# Mutating a minibinder against a carbon-phosphorus lyase complex subunit

The target is a carbon-phosphorus lyase complex subunit.

Target sequence: MALQAGFDQPIEQSQQAFRLILKALSEPGQTVTLPGGPAWGALNAASTAVLLTLADRETPLQLAAALKSEQVLTNIRFHTGAPLATHHAEIVLALFDAQLQAADLQALPHGSEISPELSASVVVQITALEGGPKRRLSGPGLEKPREISPQLPIALWDYLLERPQRFPLGLDIMLTCGERLLAIPRTTRVEEC

Starting binder: MSKKKLILRFLRVFSSAPGDIAGELVKFFEKYTEEELIEKLEKYKDKTNDEIIDEFLKEIKKQ

Co-folded model of the target and the binder:
């Protein structure tokens, strides 16, 4: 059993991370740096911080196969208590990497018209927040359109450019790289530049 | 509902709100600690999204 640390100051750093995640969701495309902390196994530090901040016994998880090592699962159970989801409808948090496929997103709960909040929050850890194709973001939280250029899997760009679900259904996406996080919620329009 | 699940639900209510409302909610939440937000959210755990948004908009108008 390979236990790693959680936050050094769990209460204080969880509050800091919560505020930064809220800021990223409220200012889409704005990169935030989460409090320094562990990187469990193949999870980067930002993905680990999201779990430490937002996961508990009542937040069933889905993990991409490459992230689903014994080391990662042991630390998730010990530090958060979060179970793995046993069927797609119960998934609350989903964590993927650059191998993300369209079917992975399609299978997640996107909410309903009455209860759009019954959807998954999606973390996609990526190799770089710059150097990809330029895309333009607009919508709530953006006074002017914002350009971003993360290196995303094609399936994720396809999803973001043309979301298949009618608002308010959909997924909220958080991109992580190292200790950094950038969010693209369902309210954000993504366009080719 | 656990505190973390309540927080996640809230973030999704926020992200599924119409555009101008989402901006107002952002400014409102920057004022409060996580514990203060949890206390407010406990009052709304059994309400619909529309009811939650209406309650927060009322609070924003008072401030």
């Amino acid at each position: 059993m390979a236990l790693q640390a959680g936050f050094d100051q769990p209460i204080e750093q969880s509050q800091q991370a919560f505020r930064l995640i809220l800021k990223a969701l409220s200012e889409p495309g704005q990169t935030v740096t989460l409090p320094g902390g562990p990187a469990w196994g193949a999870l980067n530090a930002a993905s680990t911080a999201v779990l430490l901040t937002l996961a508990d016994r009542e937040t069933p998880l889905q993990l991409a196969a490459a992230l689903k090592s014994e080391q990662v699962l042991t630390n998730i159970r010990f530090h958060t208590g979060a179970p793995l989801a046993t069927h797609h409808a119960e998934i609350v948090l989903a964590l993927f990497d650059a191998q993300l496929q369209a079917a992975d997103l399609q299978a997640l709960p996107h909410g309903s018209e009455i209860s759009p909040e019954l959807s998954a929050s999606v973390v996609v850890q990526i190799t770089a927040l710059e150097g990809g194709p330029k895309r333009r973001l607009s919508g709530p939280g953006l006074e002017k359109p914002r350009e971003i250029s993360p290196q995303l899997p094609i399936a994720l760009w396809d999803y973001l450019l043309e979301r298949p679900q009618r608002f308010p259904l959909g997924l909220d996406i958080m991109l992580t790289c190292g200790e950094r996080l950038l969010a693209i919620p369902r309210t954000t329009r993504v366009e080719e530049c | 509902m656990s505190k973390k699940k309540l927080i996640l639900r809230f973030l999704r209510v926020f992200s599924s709100a119409p555009g101008d409302i989402a901006g107002e909610l952002v400014k409102f939440f920057e004022k409060y600690t996580e514990e203060e937000l949890i206390e407010k959210l406990e009052k709304y755990k059994d309400k619909t999204n529309d009811e939650i948004i209406d309650e927060f908009l009322k609070e924003i108008k008072k401030q």

All structures and outcomes here are computed, so every statement about binding is a prediction, not a measurement.

## Round 1: L11A and E35D

What happens when two binder side chains are shortened, L11A in helix 1 and E35D in helix 3?

Result: The variant is a poorer predicted binder than the start, which is kept. A11 still touches target L25, but D35 loses the hydrogen bond E35 makes to target Q15. The binder also shifts, weakening its contact with target D56 and E58. Either shortening could be responsible.

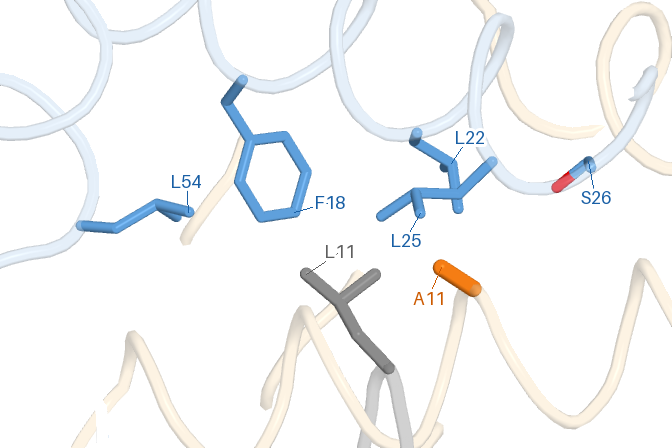
L11A near target F18, L25 and L54, with the old side chain gray, the new one orange and target residues blue. Throughout, dashed lines are the polar contacts of just the one model drawn; the text counts only contacts that most of the models share.

## Round 2: L11I and R12S

How does the binder respond to L11I and R12S, neighbors in helix 1?

Result: The predicted loss is large, and both are discarded. Beforehand, L11 rests against target L25, while R12 hydrogen-bonds to target S121 and the backbones of V92 and S119. Serine is probably too short to do the same, but the variant cannot be placed reliably on the target, so its contacts are unknown.

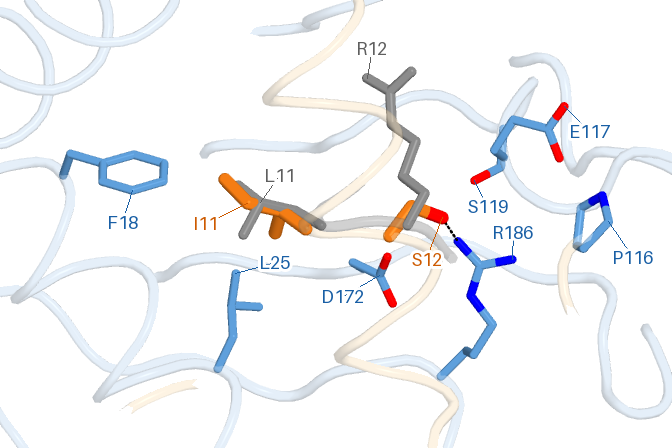
R12S and L11I near target L25, E117 and S119.

## Round 3: R12K

Can lysine stand in for arginine with R12K?

Result: Predicted binding is essentially unchanged, and the start remains the best design so far. K12 keeps the hydrogen bonds to the target V92 and S119 backbones, though not the one to S121. Another long, positive side chain appears to fill the same role.

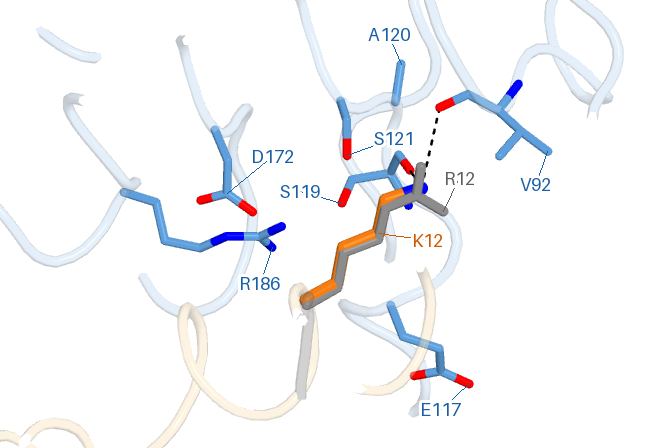
R12K beside target V92, E117, S119 and S121.

## Round 4: R12K and A22M

What if R12K is paired with A22M in helix 2?

Result: The modelled interface improves, and both mutations are carried forward. K12 behaves as before. Position 22 trades contact with target P140 for S26, and binder F29 gains contact with target F18 and L22. Since R12K alone is neutral, methionine probably supplies the gain, perhaps by fitting helix 2 more snugly against the target helix.

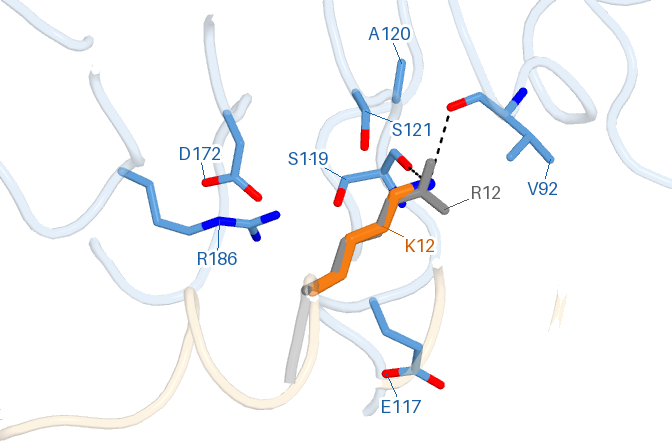
R12K among target V92, S119 and S121.

## Round 5: Y32W and T33F

What do Y32W and T33F do in the loop after helix 2?

Result: The pair is expected to hurt and is dropped. W32 retains the backbone hydrogen bond to target R19. T33 only grazes that arginine, and F33 merely brushes it and target Q15. These contacts do not explain the loss.

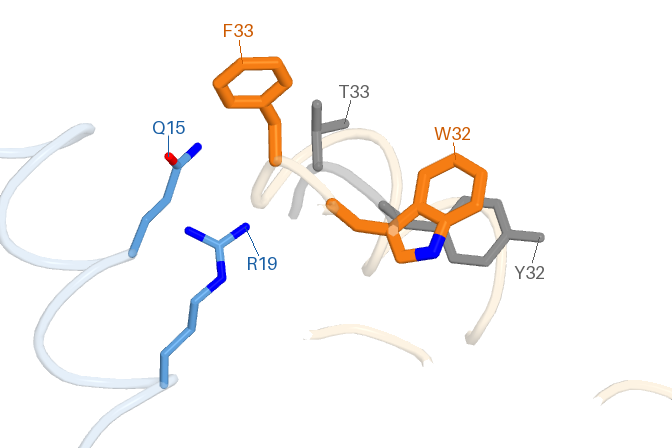
Y32W and T33F near target Q15 and R19.

## Round 6: A17Y

How does A17Y fare in the loop after helix 1?

Result: This is a predicted gain, and Y17 joins the best design so far. Like alanine, tyrosine only skims target F167 and T187, but neighboring binder P18 now lies against F167. The benefit may be indirect, through the positioning of the loop.

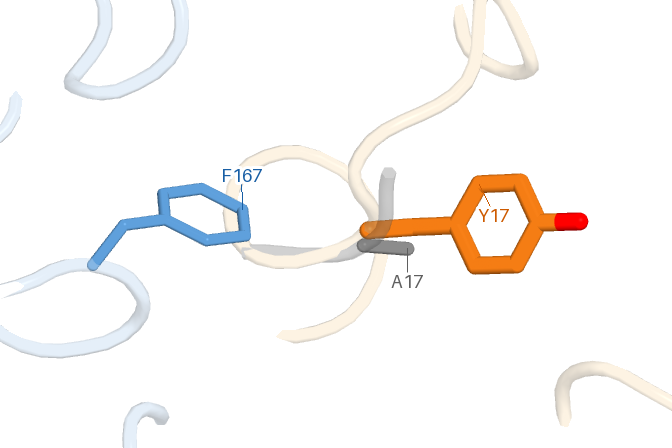
A17Y beside target F167.

## Round 7: K12S and G23A

What follows from K12S in helix 1 with G23A in helix 2?

Result: The modelled interface deteriorates sharply, so neither is kept. S12 touches only target E117, losing the bonds to V92 and S119, and binder L8 leaves target T59 and L93. A23 lacks even glycine's faint contact with target S26. Serine at 12 has now featured in two large losses, which suggests it is too short, though it is never tested alone.

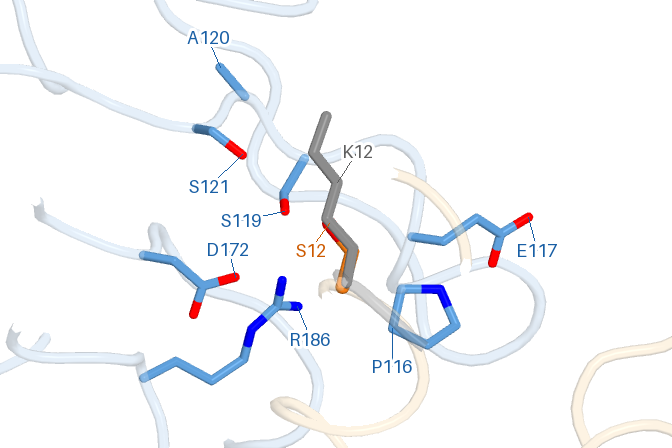
K12S near target E117, S119 and S121.

## Round 8: I7L and E34L

What comes of two leucines, I7L in helix 1 and E34L in helix 3?

Result: The variant is a much better predicted binder and becomes the best design so far. L7 keeps isoleucine's contact with target F18 and adds L54. Whereas E34 hardly meets target S14 and Q15, L34 nestles against Q15 and F18 and forms a backbone hydrogen bond to Q15. Nonpolar cover around F18 plausibly explains the gain, although the two contributions cannot be separated.

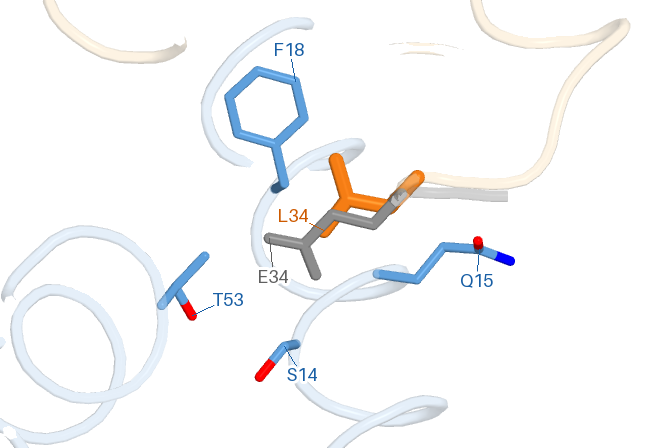
E34L near target S14, Q15 and F18.

## Round 9: V13I

Does the extra carbon of V13I matter in helix 1?

Result: It makes no appreciable predicted difference, and V13 stays. Both side chains lean on target E117, so the added bulk seems to find nothing new.

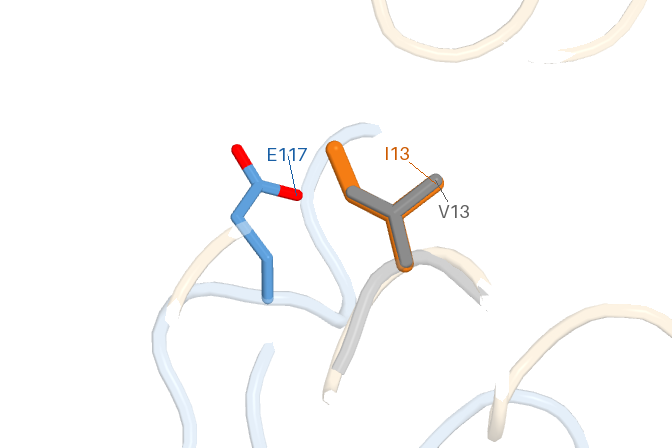
V13I beside target E117.

## Round 10: S2Y and K12A

What is the effect of S2Y near the binder's N-terminus together with K12A?

Result: The combination is computed to be unfavorable and is set aside. S2 hydrogen-bonds to target D56 and, through the backbone, to E58, whereas Y2 simply rests on target R57. A12 retains only contact with target E117. Both positions give up hydrogen bonds, so either may contribute.

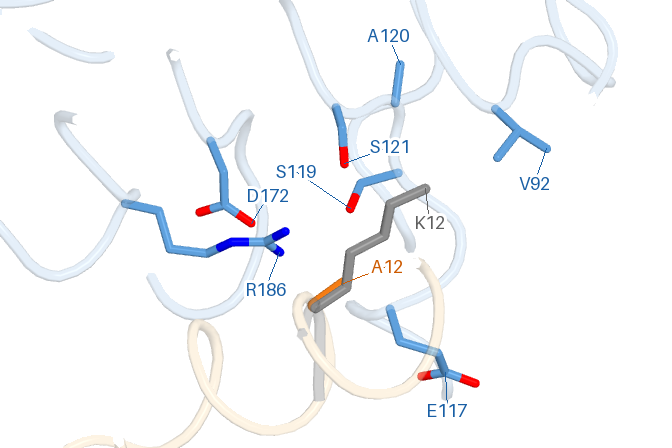
K12A near target V92, E117 and S119.

## Round 11: S2N and Y32H

How do two polar loop mutations, S2N and Y32H, perform?

Result: They bring a predicted loss and are not adopted. N2 touches target D56 and E58 without serine's hydrogen bonds. H32 has no lasting target contact, and the backbone bonds from binder positions 29 and 32 to target R19 both vanish. Either site could account for the decline.

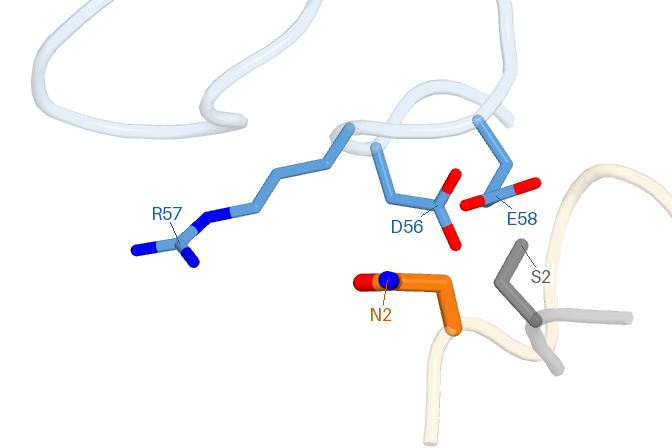
S2N beside target D56, R57 and E58.

## Round 12: S16E

What does a negative charge do at the end of helix 1, with S16E?

Result: It is expected to hurt badly, so S16 remains. Serine sits against target P116 and R186. Glutamate forms a salt bridge with R186 and touches target F167, but leaves P116. Meanwhile binder K12 loses its bond to target V92, and binder L7 loses target L54. The larger side chain may unseat the helix, costing more than the salt bridge returns.

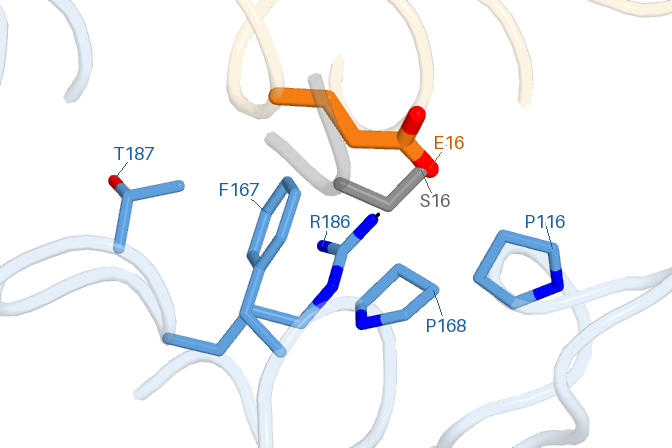
S16E among target P116, F167 and R186.

## Round 13: L7K

How does the positive charge of L7K fare in helix 1?

Result: The mutation is computed to be unfavorable, and leucine is retained. K7 still reaches target F18 and L54, but probably pays for bringing a charge to this nonpolar patch. Binder K4 also loses its backbone bond to target D56.

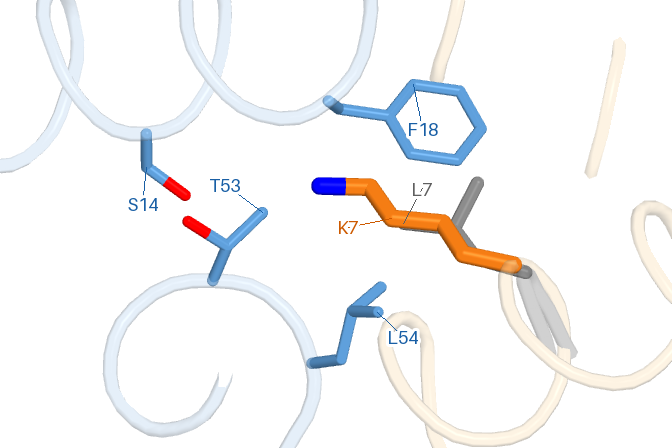
L7K near target F18 and L54.

## Round 14: K12R

What happens when K12R restores the original arginine?

Result: The prediction stays about level, and K12 is kept. R12 makes the same bonds to the target V92 and S119 backbones and adds one to S121. As in round 3, the two residues look interchangeable.

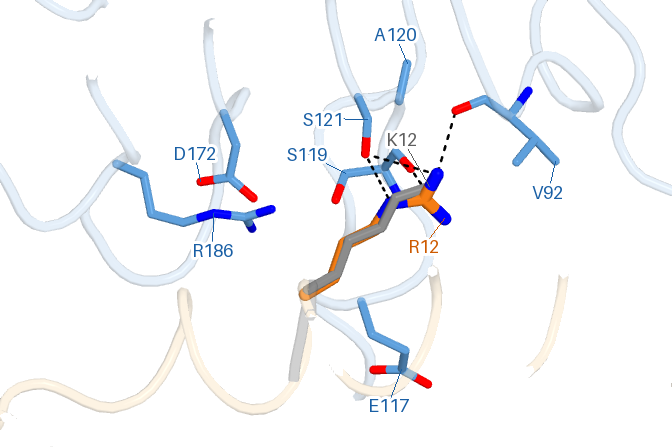
K12R beside target V92, S119 and S121.

## Round 15: K12L and F29I

What about K12L combined with F29I in helix 2?

Result: There is no clear predicted gain or loss, so the best design so far stands. L12 touches only target E117. I29 keeps contact with target F18, R19 and L22 but loses the backbone bond to R19. Position 12's hydrogen bonds are thus dispensable in this variant. Leucine's bulk may suffice, or new contacts may compensate, such as binder D20 bonding to the target G141 backbone.

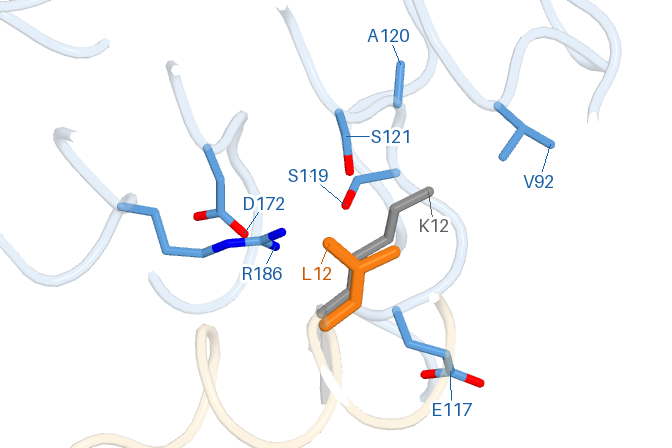
K12L near target V92, E117 and S119.

## Round 16: L7E

How does the negative charge of L7E play out?

Result: The modelled interface deteriorates, and L7 stays. E7 touches target F18 but no longer L54, and binder L34 loses its backbone bond to target Q15. With lysine also unfavorable, this patch seems to disfavor either charge.

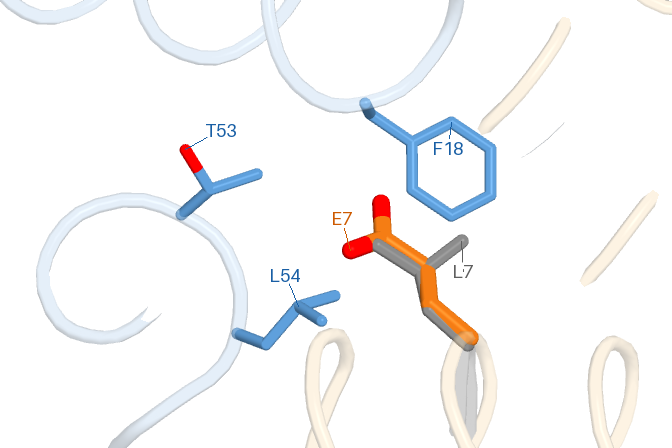
L7E near target F18, T53 and L54.

## Round 17: L7F and L37V

What results from L7F together with L37V in helix 3?

Result: This is a poorer predicted binder, and neither mutation is carried forward. F7 keeps contact with target F18 and L54, and V37 meets F18 more fully than L37 does. However, binder L11 loses target F18 and binder L8 loses target T59. The ring may crowd helix 1, but its effect cannot be separated from valine's.

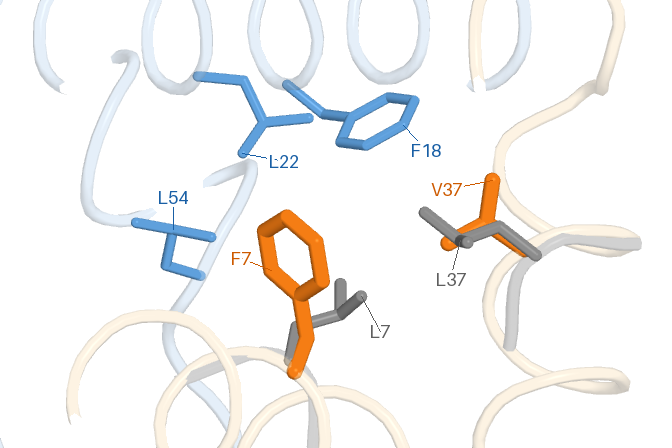
L7F and L37V around target F18, L22 and L54.

## The overall best design

The round 8 design is the best overall and a far better predicted binder than the start, with a confidently modelled interface. It carries I7L, R12K, A17Y, A22M and E34L.

Final binder: MSKKKLLLRFLKVFSSYPGDIMGELVKFFEKYTLEELIEKLEKYKDKTNDEIIDEFLKEIKKQ

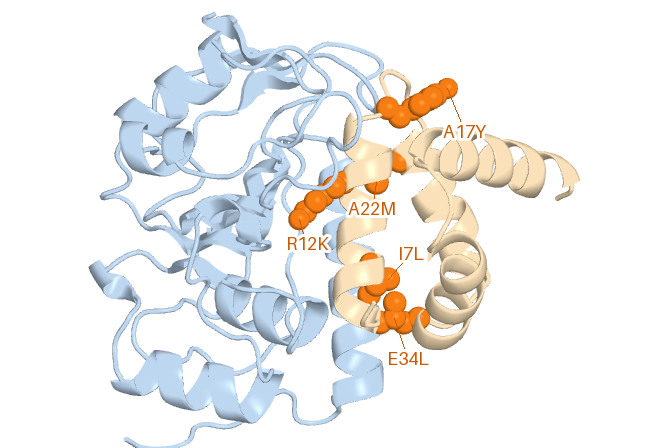
The whole final complex, with the target pale blue, the binder pale orange and side chains that differ from the start as orange spheres.

## What this target wants from a binder

The predictions favor nonpolar cover over target F18, L22, L25 and L54, supplied by binder L7, L8, L11, M22, F29 and L34. Leucine is preferred to either charge at 7, and methionine to alanine at 22. Tyrosine at 17 is also favored, perhaps by positioning binder P18 against target F167.

At binder position 12, lysine and arginine serve equally, bonding to the target V92 and S119 backbones, and leucine is tolerated alongside F29I. Other polar contacts in the best model link binder S2 and K4 to the target's D56–E58 loop, binder S15 to target D172, and binder F29 and Y32 to target R19 through backbone bonds. The small serine at 16 fits beside target P116 and R186.

The predictions argue most clearly against glutamate at 16, despite its salt bridge, and against charge at 7. Serine or alanine at 12, phenylalanine at 7 and replacements of S2, L11 or Y32 also merit caution, although each appears only alongside a second mutation.